# Editing a nanobody against a tetratricopeptide repeat protein

The target was a tetratricopeptide repeat domain-containing protein from *Candidatus* Nitrosotalea okcheonensis, possibly just one domain of it. Its site was mostly helical, with a short loop at one edge, and mixed hydrophobic side chains with polar and charged ones.

Target sequence: MRLEQEFIKLNENTVELLSNKGSILAEKYGKISEALVCYNNALEINPDYVNALIGKGSCLATFGETKTAILFYNEALKIDPRNVDALIGKG

The binder was a 117-residue nanobody, numbered sequentially here rather than by an antibody scheme.

Starting design: QVQLQESGGGLVQAGGSLRLSCKASGISVSTKLMTWYRQAPGKERELVALISSDGSTATVDSVKGRFTISRDNVQNTVYLEMNNLKPEDTAVYYCNAFDFDEAEEYWGQGTQVTVSS

This is the structural model for those sequences.
Amino acid sequence: MRLEQEFIKLNENTVELLSNKGSILAEKYGKISEALVCYNNALEINPDYVNALIGKGSCLATFGETKTAILFYNEALKIDPRNVDALIGKG
Amino acid sequence: QVQLQESGGGLVQAGGSLRLSCKASGISVSTKLMTWYRQAPGKERELVALISSDGSTATVDSVKGRFTISRDNVQNTVYLEMNNLKPEDTAVYYCNAFDFDEAEEYWGQGTQVTVSS
Repeated sequence: MRLEQEFIKLNENTVELLSNKGSILAEKYGKISEALVCYNNALEINPDYVNALIGKGSCLATFGETKTAILFYNEALKIDPRNVDALIGKG
Repeated sequence: QVQLQESGGGLVQAGGSLRLSCKASGISVSTKLMTWYRQAPGKERELVALISSDGSTATVDSVKGRFTISRDNVQNTVYLEMNNLKPEDTAVYYCNAFDFDEAEEYWGQGTQVTVSS
């Protein structure tokens, strides 16, 4: 029980860190492919992590995969319906 | 200036163990996101394990229970303890450091791990 809850907490922290790393690589360095890897790794651990869904959508949109990007923005909006970044991504 | 030096790789039989080391200079491992990646021939580089500045760790499912990441802040070194190795673990293992404050990423040169059946 205690070890399982610590494992869940560590996974949530690592998901946030991977997503934040991806955001910096994409937004500050323009390393979109590397950012996509970070977001995919985050989603492998937690498929419902809103910021990683949005980040993946943004990377795909930058590659011109607009229809696929919208799918990820929509998944983010299912979890957080008023997410400004996901709504902007779809616009 | 900043260097990450991996060591501890080698040839080992299935079921064996290795400990990889990543010695850092020019940065402190205690304040960075430290990550082990691996890349098998013909495959994409994939996440293995990571440790954050607050000590939180994670490993991917394929190595969970077999690999453990740890850090020694005094020696400025990150470790990957690999147990019950399988041929599927054969890859070049890379140490990575990410500095959130400076938005800088650093890579080691890699160390080869070969697991024979």

Every structure and reported effect was computed rather than measured. In each round, a script edited the best design so far, called the baseline.

## Round 1: S53R

S53R, in CDR2, was predicted to loosen the binder's hold greatly. The serine had made no steady target contact, and with arginine the complex could not be modelled reliably. Arginine is long and charged, so it may not have fitted the loop's surroundings, but the contacts offered no explanation.

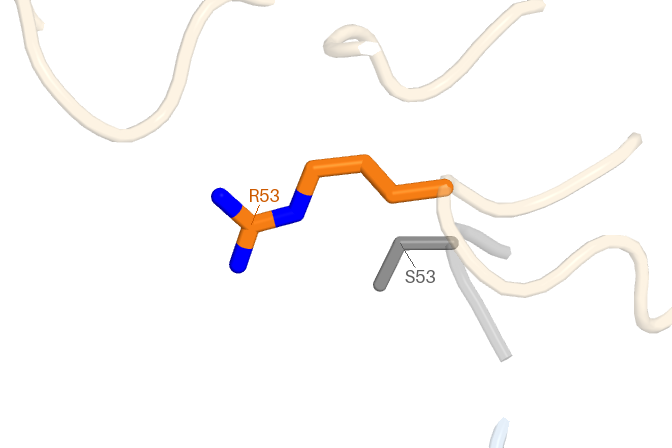
S53R with no target residue near enough to draw; close-ups show old side chains in gray, new ones in orange and target residues in blue. Dashes in these pictures mark polar contacts in a single prediction; the discussion ignores those that don't recur across predictions.

## Round 2: L33A and F98I

The L33A and F98I variant was predicted to perform worse than the baseline. L33, in CDR1, had rested against the target's L17, and F98, in CDR3, against its K21 and I24. The variant's position was uncertain. Both substitutions removed hydrophobic bulk, and either could have been responsible.

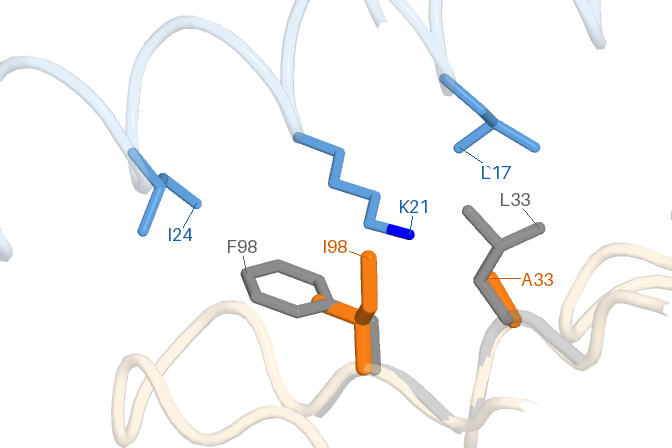
L33A and F98I laid onto the earlier design's pose, with target L17, K21 and I24.

## Round 3: L33E and E104I

L33E with E104I meant much worse predicted binding, and no dependable pose emerged. The first substitution put a charge where leucine had met the target's hydrophobic L17. The second removed the CDR3 side chain that had hydrogen-bonded to target Y29. Either change could have been costly.

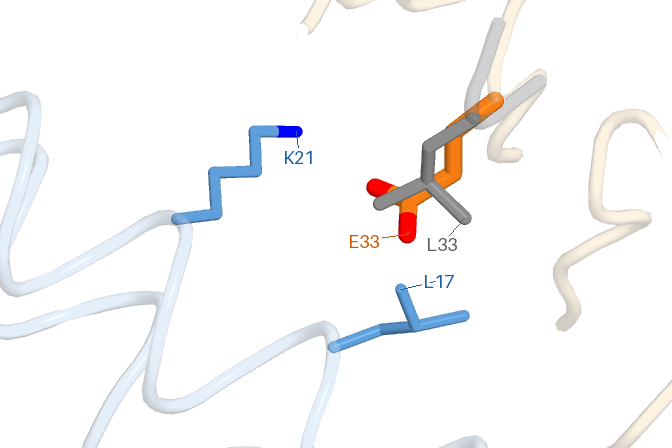
L33E with target L17 and K21.

## Round 4: S56D

S56D ranked above the baseline for predicted binding. This CDR2 serine had hydrogen-bonded to the target's N13. Aspartate kept that bond and also lay against target L10 and N13. Its carboxylate, a good hydrogen-bond acceptor, probably suited this polar edge of the site. S56D was carried forward.

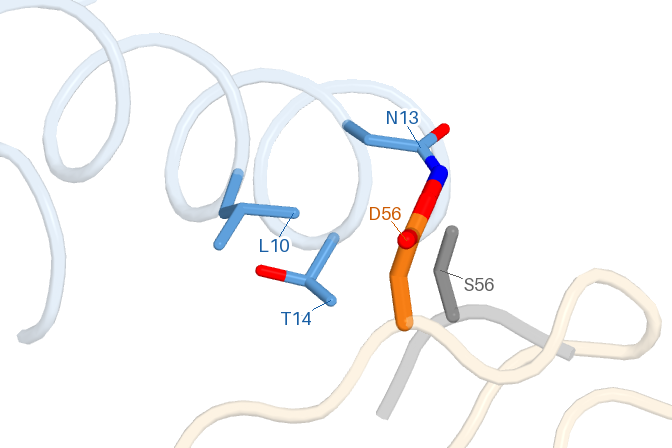
S56D with target L10, N13 and T14.

## Round 5: S53R

Under S53R, now alongside D56, predicted affinity fell sharply. As before, a serine with no steady contact gave way to arginine and the binder could not be placed with confidence. The nearby aspartate had not made the substitution tolerable.

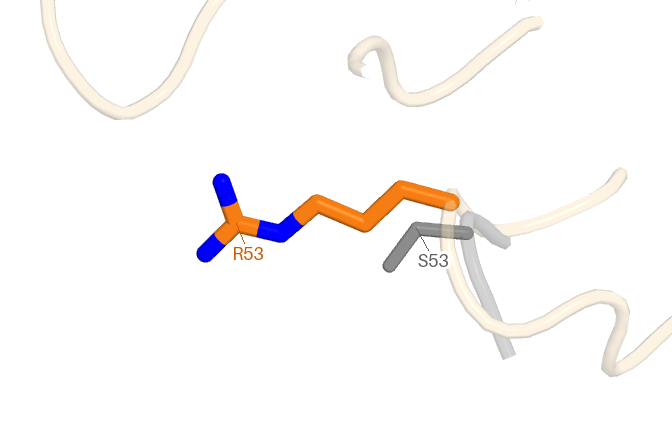
S53R, with no target residue close enough to appear.

## Round 6: S53R and F100L

Together, S53R and F100L gave a much looser predicted hold and an unresolved pose. F100, in CDR3, had covered the target's L17, N20, K21 and I24, and leucine offered less surface for that job. S53R had already caused a large drop by itself, however, so this round said little about F100L.

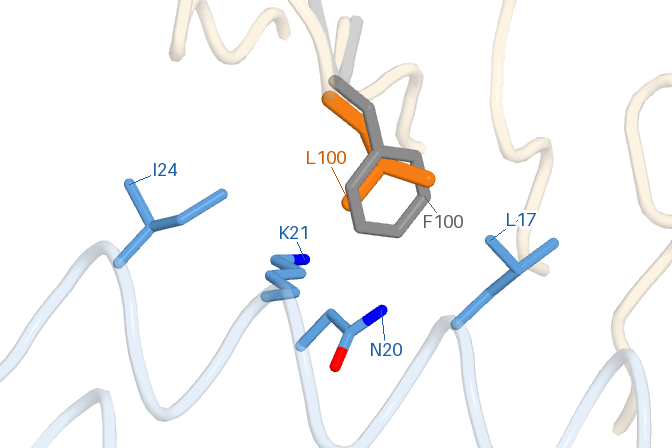
F100L with target L17, N20, K21 and I24.

## Round 7: L33V and F98D

The L33V and F98D variant performed far below the baseline in the prediction, with no trustworthy placement. Valine shortened the side chain that had reached target L17. Aspartate replaced the ring lying on target K21 and I24. Although it could in principle pair with lysine, it would be a poor cover for isoleucine.

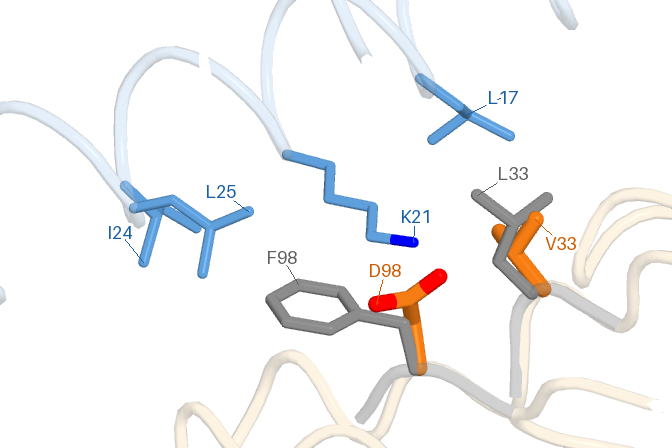
L33V and F98D laid onto the earlier design's pose, with target L17, K21, I24 and L25.

## Round 8: L33V

For L33V alone, the prediction was much worse binding. The model no longer settled on how the partners met. Valine is hydrophobic too, but it is shorter than leucine and branches next to the backbone. The contact with target L17 therefore seemed to depend on reach and shape.

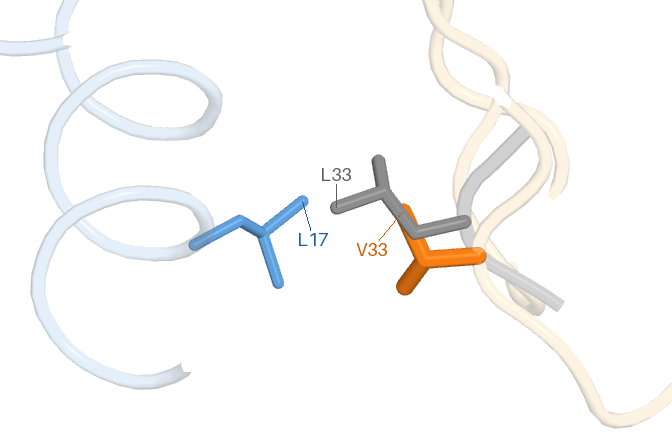
L33V with target L17.

## Round 9: L50V and F100V

L50V with F100V ranked far lower for predicted binding. L50, in CDR2, had touched the target's T14 and L18, while F100 had spanned target residues from L17 to I24. Shrinking both may have left gaps in two patches, but the uncertain pose could not confirm that.

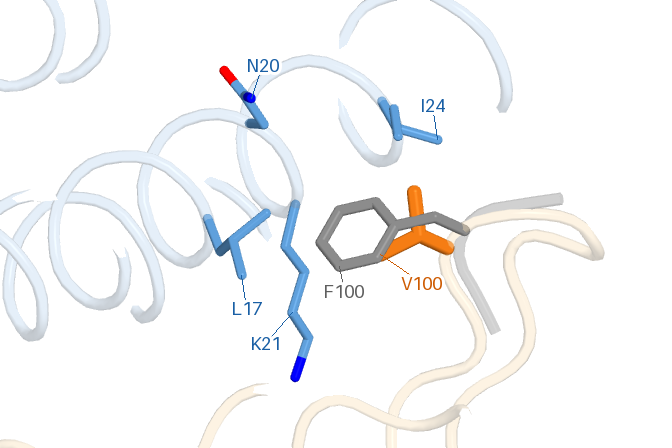
F100V with target L17, N20, K21 and I24.

## Round 10: D56K and F98W

With D56K and F98W, expected affinity dropped steeply and the binding geometry was unclear. Lysine reversed the charge beside target L10 and N13 and could not accept a hydrogen bond as aspartate could. Tryptophan may have crowded target K21 and I24. Their effects could not be separated.

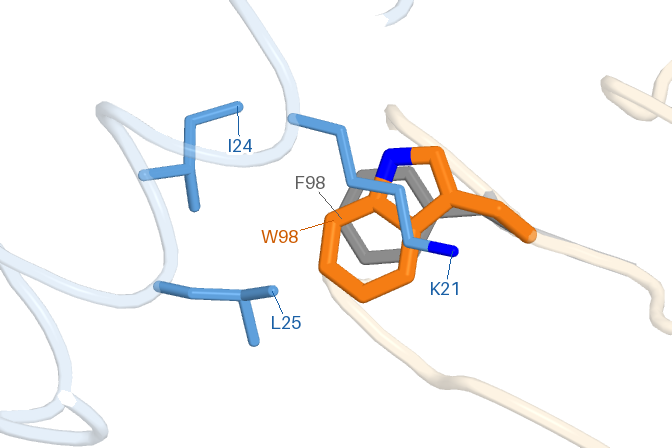
F98W with target K21, I24 and L25.

## Round 11: F100L

F100L by itself loosened the predicted hold. Leucine still met the target's L17, N20 and K21 but no longer reached I24. In the framework, V60 lost contact with target E44, and E46 was no longer near that like charge. The smaller side chain apparently covered the helix less completely in this baseline.

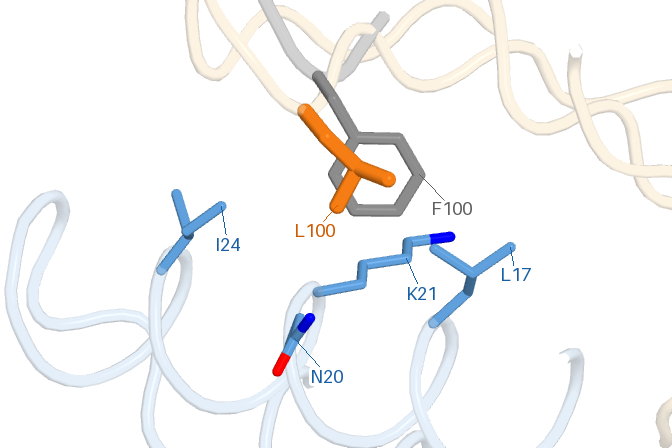
F100L beside target L17, N20, K21 and I24.

## Round 12: L33Y and F100S

The L33Y and F100S variant was predicted to perform far worse than the baseline, and its pose was unreliable. Tyrosine brought a bulky ring to the position facing target L17. Serine removed most of the surface that had covered target L17, N20, K21 and I24. Crowding, lost contact or both could have explained the drop.

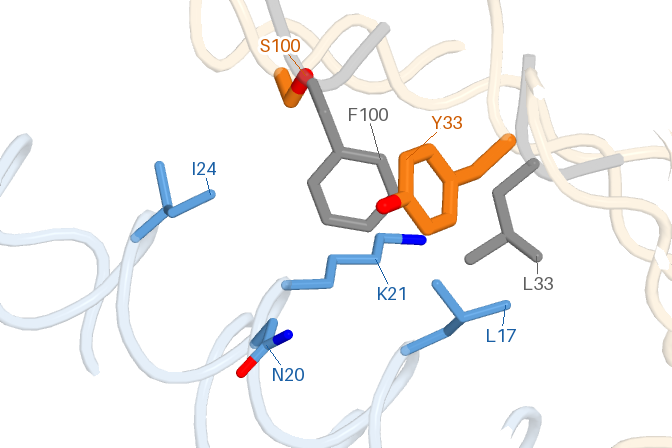
L33Y and F100S with target L17, N20, K21 and I24.

## Round 13: F98L and E105I

F98L with E105I was predicted to give far weaker binding, with no convincing arrangement of the complex. Both CDR3 residues had engaged the target's K21: F98 lay against it and I24, while E105 formed a salt bridge to it. Changing both may have stripped that lysine of hydrophobic cover and a charge partner at once.

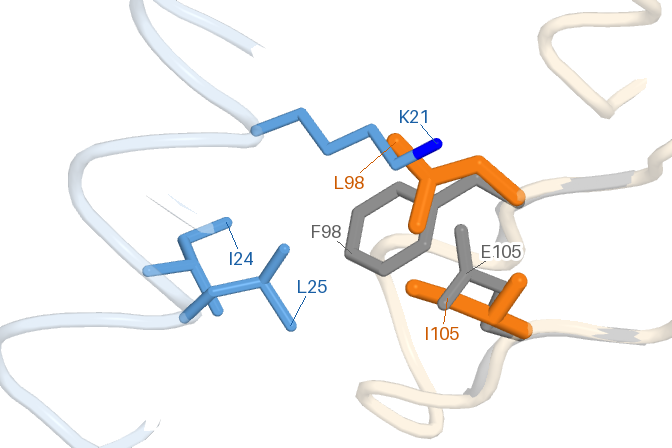
F98L and E105I laid onto the earlier design's pose, with target K21, I24 and L25.

## Round 14: L50P

L50P ranked higher than the baseline for predicted binding. Leucine had touched the target's T14 and L18, whereas proline touched T14 and I45. The binder's A58 also shifted from target T14 to I45. Proline is compact and restricts the backbone, so it may have seated CDR2 differently against this hydrophobic patch. L50P joined the baseline.

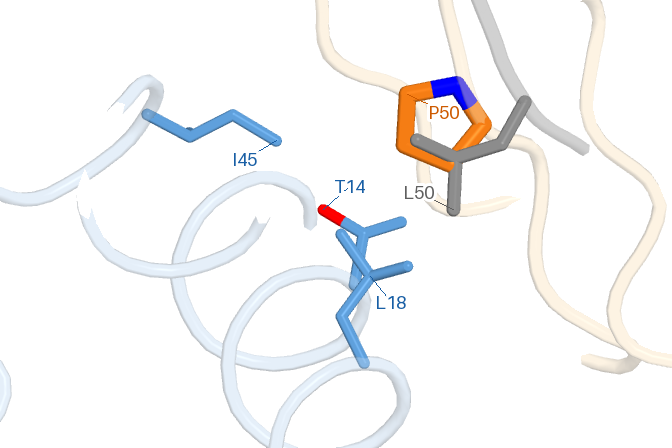
L50P with target T14, L18 and I45.

## Round 15: S53R and F100L

Under S53R and F100L, this time with P50 present, predicted affinity rose. Where serine had lacked a steady contact, R53 lay against the target's E12 and formed a salt bridge with it. The binder's S52 and D54 gained hydrogen bonds to the E12 backbone, although D54 came close to that residue's like charge and D56 lost contact with target L10. L100 reached all the target residues F100 had, including I24.

The same pair had fared very poorly in round 6, when the only difference was leucine at position 50. Proline may have positioned CDR2 so that arginine could reach E12. Neither substitution was tested alone with P50, so the credit stayed with the pair, and both were kept.

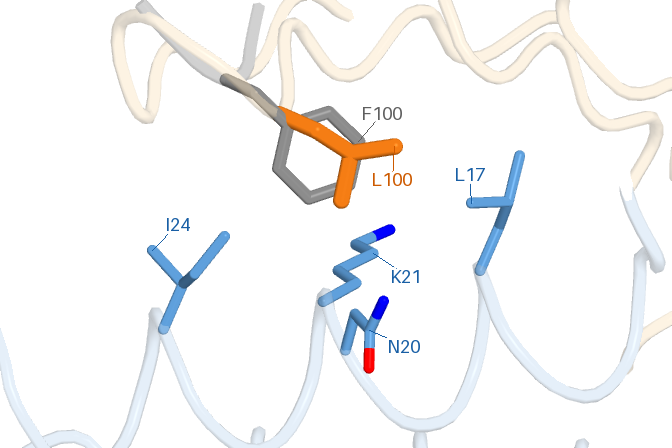
F100L against target L17, N20, K21 and I24.

## Round 16: D54S

D54S left the predicted hold about the same. The CDR2 aspartate had touched the target's N11 and E12 and hydrogen-bonded to the E12 backbone, while sitting near its negative charge. Serine gave up those contacts, removed the like-charge pairing and hydrogen-bonded to target N13. The gains and losses plausibly cancelled, and the baseline kept D54.

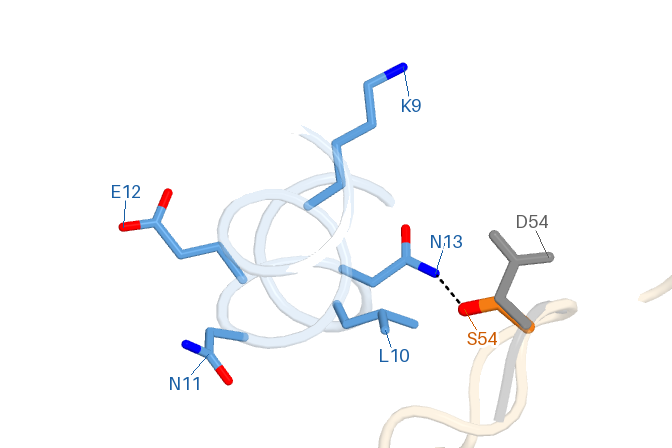
D54S with target K9, L10, N11, E12 and N13.

## The final design

The best design came from round 15 and carried L50P, S53R, S56D and F100L. It was predicted to bind far better than the start, with a confidently modelled interface.

Final sequence: QVQLQESGGGLVQAGGSLRLSCKASGISVSTKLMTWYRQAPGKERELVAPISRDGDTATVDSVKGRFTISRDNVQNTVYLEMNNLKPEDTAVYYCNAFDLDEAEEYWGQGTQVTVSS

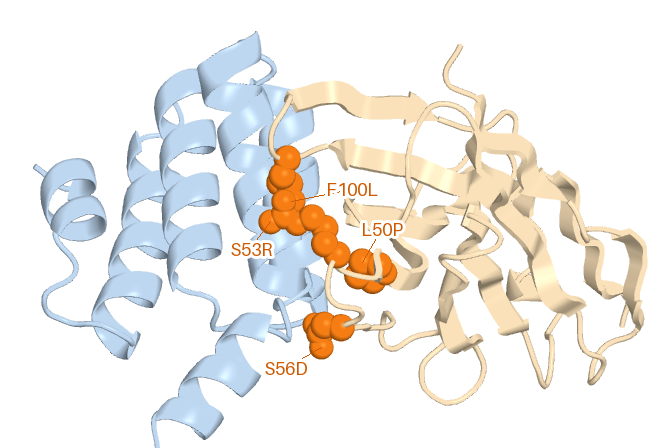
The final complex, with the target in pale blue, the binder in pale orange and side chains that differ from the start as orange spheres.

## What this target wants from a binder

The predictions favored hydrophobic cover over the target's helices. In the final model, the binder's L33 met target L17 and L18, and even shortening it to valine was very costly. F98 covered target K21, I24 and L25, while E105 paired with K21. Every variant changing F98 or E105 fared worse, though always with a second substitution. Position 100 favored a sizeable hydrophobic side chain spanning target L17 to I24, with leucine succeeding only alongside P50 and R53.

In CDR2, the predictions favored proline at 50, against target T14, L18 and I45, and polar partners around the target's loop. These were aspartate at 56, beside target N13 and T14, and arginine at 53, paired with target E12. Position 54 accepted aspartate or serine.

The predictions argued against shortening L33, shrinking position 100 in isolation, or introducing R53 without P50. Here, what a side chain could contribute depended on the residues around it.